An isoleucine on a strand of the target, a bacterial GIY-YIG domain-containing protein, offered a binder two kinds of contact: a backbone available for hydrogen bonding and a hydrophobic side chain. Helices and loops completed the site, and the binder was a nanobody. Every structure and binding outcome described here was computed rather than measured.

Target sequence: MAYHIYILQSIQTGRLYIGQTANLVSRLDRHNAGSVPSTKPYRPWNLIFSKEFLTRTEAIKEENRLKKLKSKDYILKYISAKASRL

Starting nanobody: QVKLQESGGGLVQPGESLTLSCAVSVRDFRKYNMGWYRQAPGKQREMVASILFEGVILYLDSVKGRFTVSRDNTKNTVKLQMNSLKPEDTAIYYCNALRIVGGRSDNYWGQGTQVTVSS

A model of the two together, with the target as the first chain:
Amino acid sequence: MAYHIYILQSIQTGRLYIGQTANLVSRLDRHNAGSVPSTKPYRPWNLIFSKEFLTRTEAIKEENRLKKLKSKDYILKYISAKASRL
Amino acid sequence: QVKLQESGGGLVQPGESLTLSCAVSVRDFRKYNMGWYRQAPGKQREMVASILFEGVILYLDSVKGRFTVSRDNTKNTVKLQMNSLKPEDTAIYYCNALRIVGGRSDNYWGQGTQVTVSS
């Protein structure tokens, strides 16, 4: 079973949200359907980054690291660094 | 100068199909997250389909199984195949291109193409 970290950006406000899930499609749908109170006011949400991990422990560790950044600028730099490997 | 040009919209009957195309004038197209969004009158713009630079594909639940998004990184195009169209699919459809560079997100939109499914 694969685990995902993901980063959403509000289309209207630019606000970021960081999460972890085993099912990206289901989770994004819940955010955009208004089923997640913390993200409901800032809909619609765009998925701007995801990364797959083999274990839940690795995914949670990375999710926690990203949440500790607490800066949109640093989070966007993190995403940009991952994209540069293409 | 980034340009997104949608095409393929029109007026169709319920159950018919349309293919939307988006031509994107950028360097390094493969590094962009691409998406199709739609907006009906009086409603908020909603994501219909997304295809990320690393290959992840997402669909709005109500279009899953009917719509297919694809991208061609050599022609810098994104397509949306829309089958079994319904009146509730009537909207302006927008192409979206997003790339994260350093500490900012560069987010680009096309002008939109109208899709009308007669009731």

Numbering runs sequentially along each chain, not by an antibody scheme. Each variant was made from, and compared with, the best design so far, called the template.

The first substitution, I100H, replaced a CDR3 isoleucine that lay against the target's helical L76, I79 and S80. With histidine in place, the target was predicted to be engaged less well than by the template. No reliable binding geometry emerged, perhaps because a polar ring suited this largely aliphatic patch poorly.

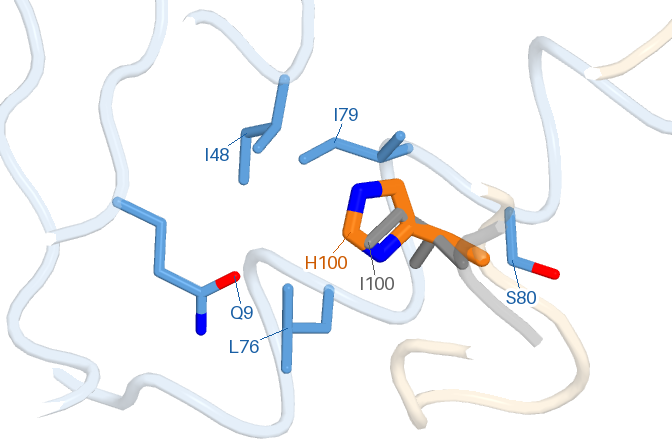
I100H beside target Q9, I48, L76, I79 and S80, with the old side chain gray, the new one orange and target residues blue. In every panel, a dashed line is a polar contact in that particular model; only those that persist from model to model count as bonds in the text.

N96L changed a CDR3 asparagine that only grazed target N46. It made predicted binding stronger and entered the template. Leucine was just as marginal a contact, but elsewhere binder F53 gained packing against target F49, and binder S105 against target L76. The benefit may therefore have been indirect, arising from how the loops settled.

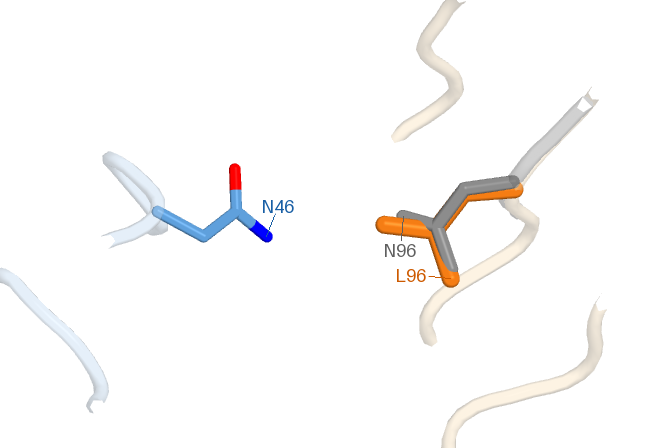
N96L near target N46.

S105N altered the CDR3 serine that hydrogen-bonded to target Q9 and now rested on L76. The computed verdict was unfavorable. The variant could not be placed with confidence; possibly the longer amide did not fit where a small hydroxyl had served.

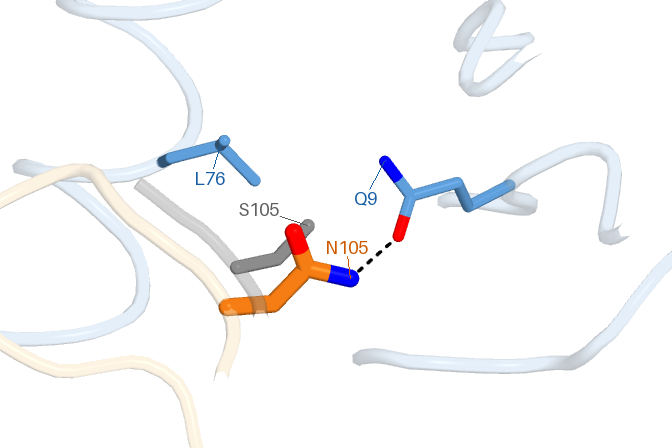
S105N with target Q9 and L76.

S50L and L52V came together in CDR2, where binder S50 brushed target N46 and binder L52 covered the target's strand residues L47 and F49. The modelled interface afterward was far less stable, with no dependable pose. Leucine might have crowded position 50, or valine fallen short of the strand, but the effects were not separated.

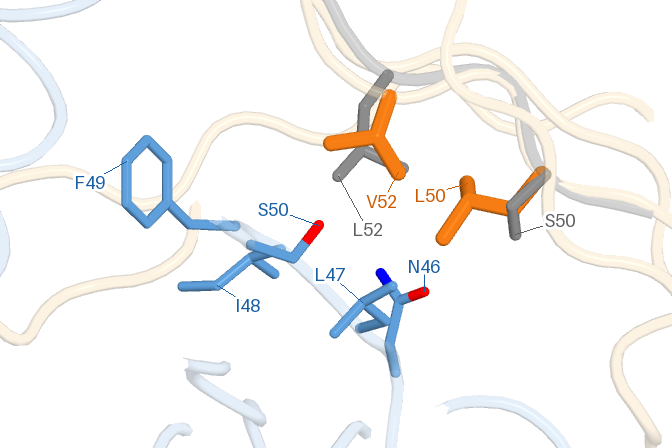
S50L and L52V laid onto the template's pose, with target N46, L47, I48, F49 and S50.

The next variant paired L58N in CDR2 with V101Y in CDR3. The leucine had nestled among target L24, V25, L28 and L47, while the valine scarcely reached target S80. Predicted affinity came out behind the template's, and the placement was uncertain. An amide facing so hydrophobic a cluster was a likely liability, although the tyrosine may have contributed.

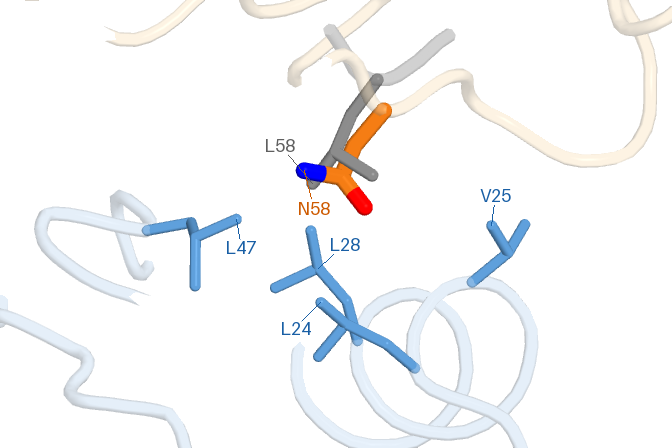
L58N facing target L24, V25, L28 and L47.

S50T and E54Q changed the CDR2 serine near target N46 and a glutamate that hydrogen-bonded to the backbone of the target's own S50. With both swapped in, the nanobody ended up a stronger predicted binder and became the template. Threonine still made little contact, whereas glutamine kept the hydrogen bond and added packing on target F49. A neutral amide may have been easier to bury beside an aromatic ring, though neither substitution was tested alone.

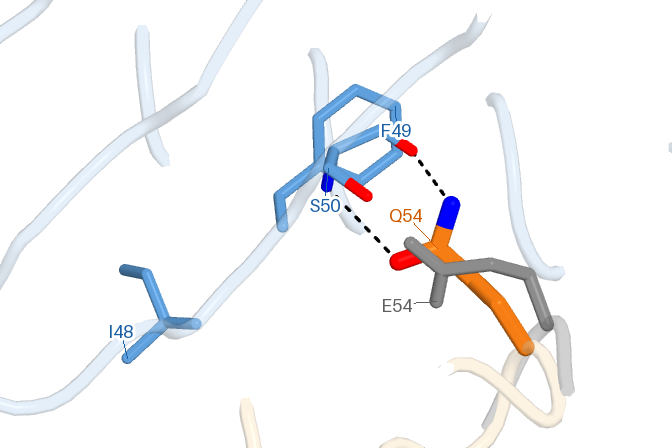
E54Q beside target I48, F49 and S50.

I100H was then tried on this template, in which the isoleucine touched target I48, L76 and I79. The target was again engaged less well in the prediction. This time histidine was seen to keep the same partners, while binder S105 lost its packing on target L76. Reaching the patch apparently did not make imidazole a match for an aliphatic side chain.

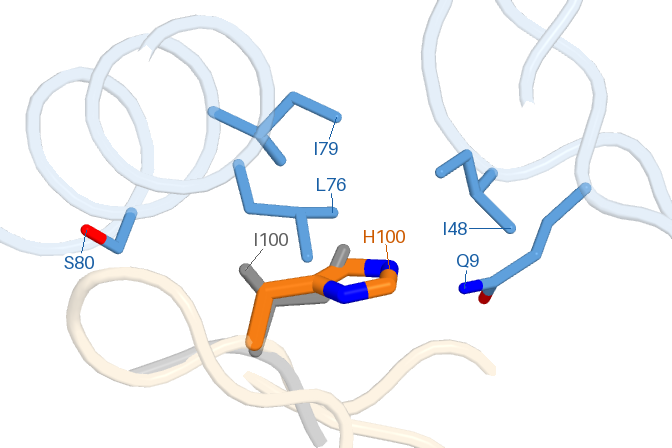
I100H among target Q9, I48, L76, I79 and S80.

L52F and F53Y altered neighbors in CDR2. The leucine had spanned target L47, I48 and F49, and the phenylalanine had bridged target F49 and the helical I79 and A83. The pair made predicted binding far weaker and left no trustworthy pose. Both substitutions added bulk, which a closely fitted loop may have been unable to absorb.

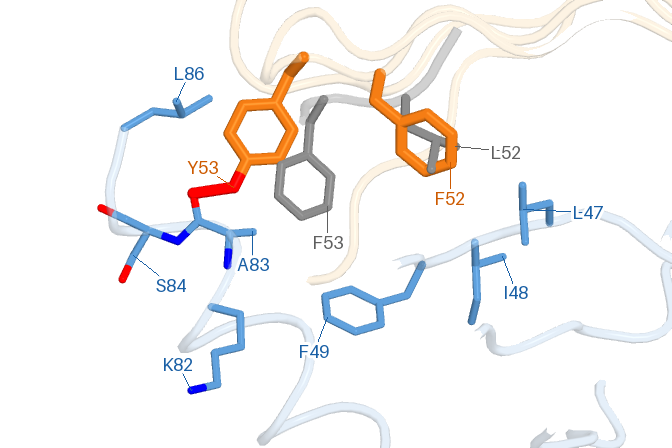
L52F and F53Y with target L47, I48, F49, K82, A83, S84 and L86.

L52F alone replaced the same leucine over target L47, I48 and F49. The computed verdict was strongly unfavorable, again without a settled geometry. This substitution was thus sufficient for a large loss, suggesting that a rigid aromatic ring could not follow the strand's surface as leucine did.

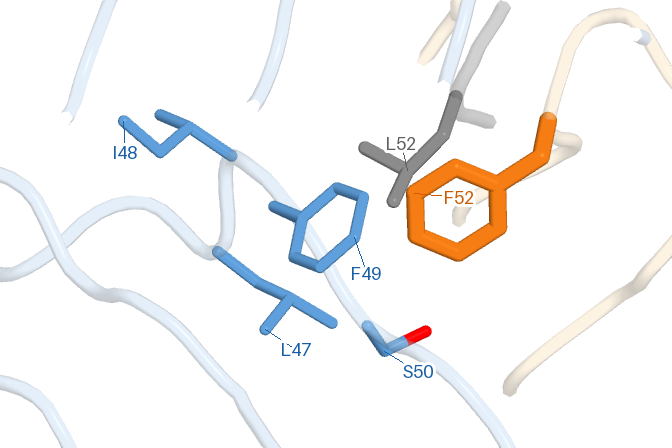
L52F over target L47, I48, F49 and S50.

F53M and L58S changed the CDR2 ring that met target F49, I79 and A83 and the leucine that met target L24, V25 and L47. The resulting interface was expected to be much less stable, and its arrangement could not be established. Hydrophobic burial was probably reduced at both patches, though each substitution's share was unknown.

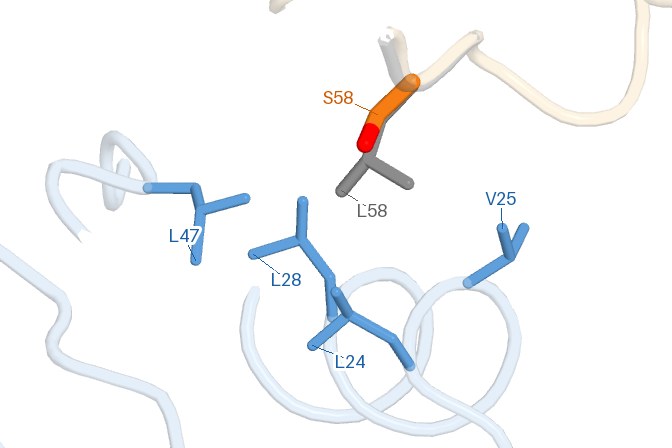
L58S laid onto the template's pose, near target L24, V25, L28 and L47.

G103H and R104E lay in CDR3, where the glycine skimmed target D73, L76 and K77 and the arginine skimmed L76. Predicted affinity fell far behind the template's. Yet histidine hydrogen-bonded to target D73 and packed against it and K77, glutamate stayed peripheral, and binder F53 reached target K82. Against these gains, binder Y37 lost its packing on target I11, as did binder S105 on target L76. Those losses, the charge reversal or a strained loop may have outweighed the new contacts.

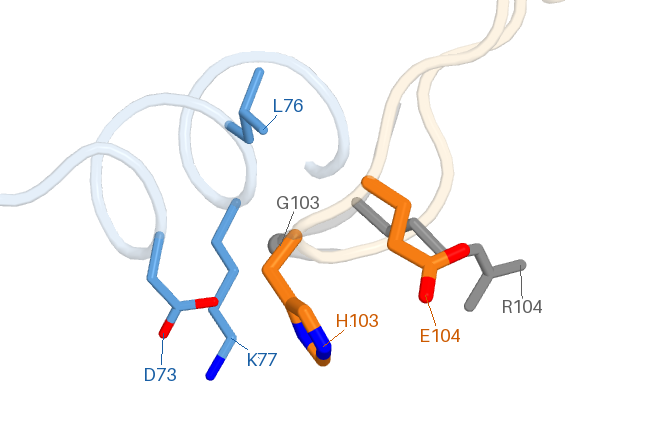
G103H and R104E near target D73, L76 and K77.

L58I exchanged the CDR2 leucine on target L24, V25 and L47 for its isomer. The swap yielded a stronger binder in the model and was carried forward. Isoleucine retained those partners and also reached target L28, so its different branching plausibly fitted the cluster more closely while keeping it nonpolar.

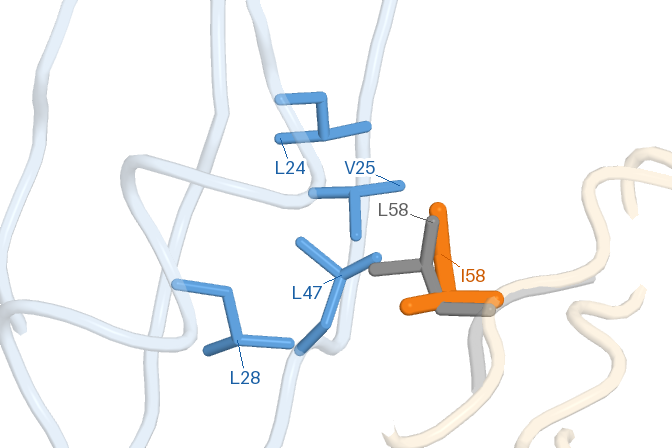
L58I against target L24, V25, L28 and L47.

G103P and N107Q replaced the CDR3 glycine lightly touching target D73, L76 and K77 and an asparagine with no persistent target contact. With both in place, the target was predicted to be engaged better, and this variant became the template. Proline packed against target D73 and K77, and glutamine hydrogen-bonded to the backbone of target I11. A stiffer loop, a longer reach for the amide, or both could have accounted for the gain.

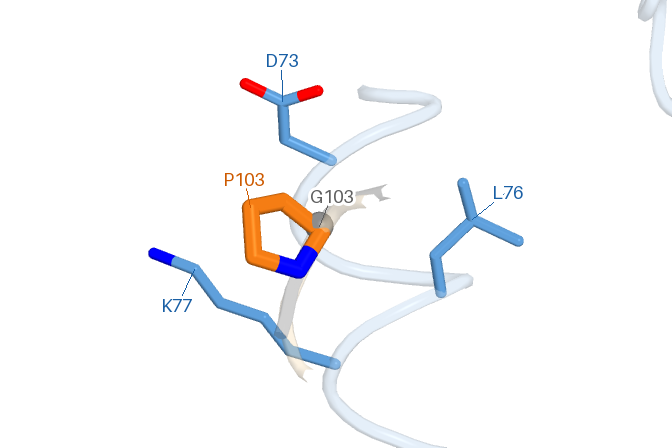
G103P beside target D73, L76 and K77.

N33L replaced the CDR1 asparagine that hydrogen-bonded to the backbone of target I48. It made computed binding much weaker, and no convincing complex was found. Leucine is similar in size but has no polar group, so it presumably left that part of the target's backbone without a partner.

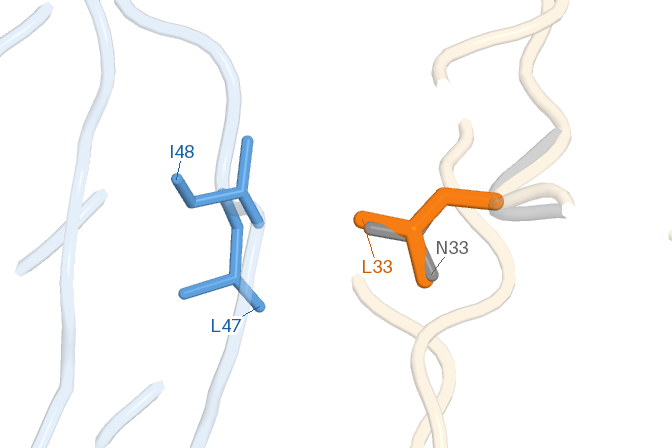
N33L laid onto the template's pose, with target L47 and I48.

L52R and L98I changed the CDR2 leucine across target L47, I48 and F49 and a CDR3 leucine resting on target I48. The predicted verdict was heavily unfavorable, with the binding mode unresolved. Burying a charge against the hydrophobic strand seemed the likelier cause, but altered branching at position 98 could not be excluded.

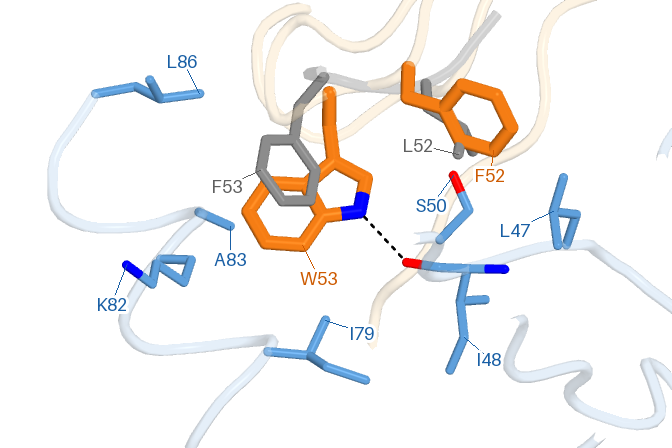
L52R laid onto the template's pose, over target L47, I48, F49 and S50.

L52F was next combined with F53W. The leucine still covered target L47, I48 and F49, while the phenylalanine now contacted target F49, I79, K82, A83 and L86. The modelled interface became far less stable and lacked a reliable pose. Since L52F alone had done likewise on an earlier template, the result said little about tryptophan, except that it provided no rescue.

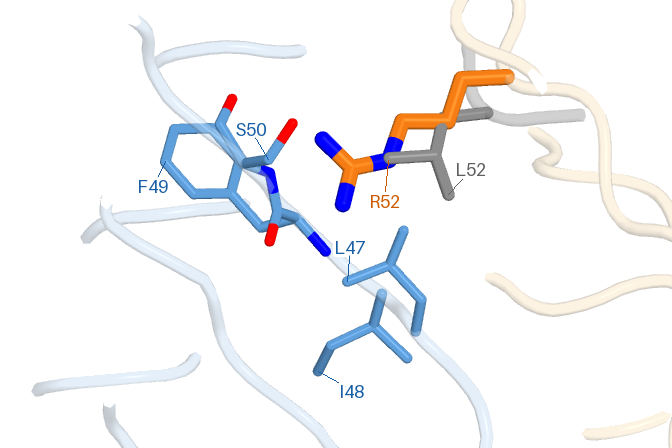
L52F and F53W with target L47, I48, S50, I79, K82, A83 and L86.

L96N and I100L restored the original asparagine at a CDR3 position just brushing target I11 and N46, and replaced the isoleucine that lay on target I48, L76, I79 and S80 and hydrogen-bonded to S80 through its backbone. Predicted affinity came out far behind the template's, with no secure placement. Undoing the favorable N96L probably contributed, and leucine may also have fitted position 100 less well.

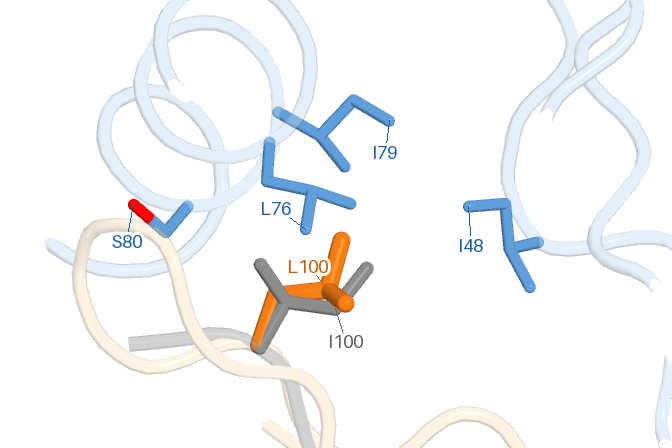
I100L among target I48, L76, I79 and S80.

The best design overall was therefore the template formed by adding G103P and N107Q, which also carried S50T, E54Q, L58I and N96L. It was predicted to bind far better than the starting nanobody, through a confidently modelled interface.

Final nanobody: QVKLQESGGGLVQPGESLTLSCAVSVRDFRKYNMGWYRQAPGKQREMVATILFQGVIIYLDSVKGRFTVSRDNTKNTVKLQMNSLKPEDTAIYYCLALRIVGPRSDQYWGQGTQVTVSS

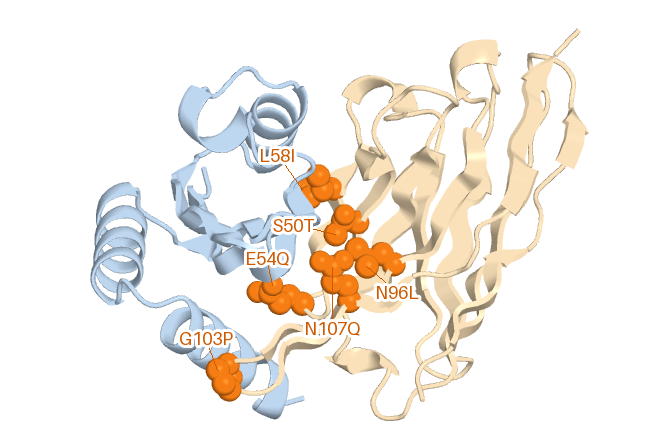
The whole final complex, with the target pale blue, the binder pale orange and side chains that differ from the start as orange spheres.

The predictions favored a binder that met both the backbone and the side chains of the target strand around I48. Binder N33 and Q54 supplied amides for the backbone, L52 and L98 supplied aliphatic cover, and the ring of F53 linked the strand to the target's C-terminal region. The helical patches favored branched hydrophobic residues, with binder I58 against target L24, V25 and L28, and binder I100 against target L76 and I79.

Around this core, the preferred binder had leucine at 96 and a small serine at 105 for target Q9. Its G102 backbone bonded to target K77 and S80, and its framework Y37 and W109 lay on target I11, though these positions were never varied. Binder T50 with Q54, and P103 with Q107, were supported only as pairs. The predictions argued most directly against phenylalanine at 52, leucine at 33, histidine at 100 and asparagine at 105. Combined substitutions also cautioned against a shorter or charged residue at 52, a polar one at 58, and histidine at 103 together with glutamate at 104.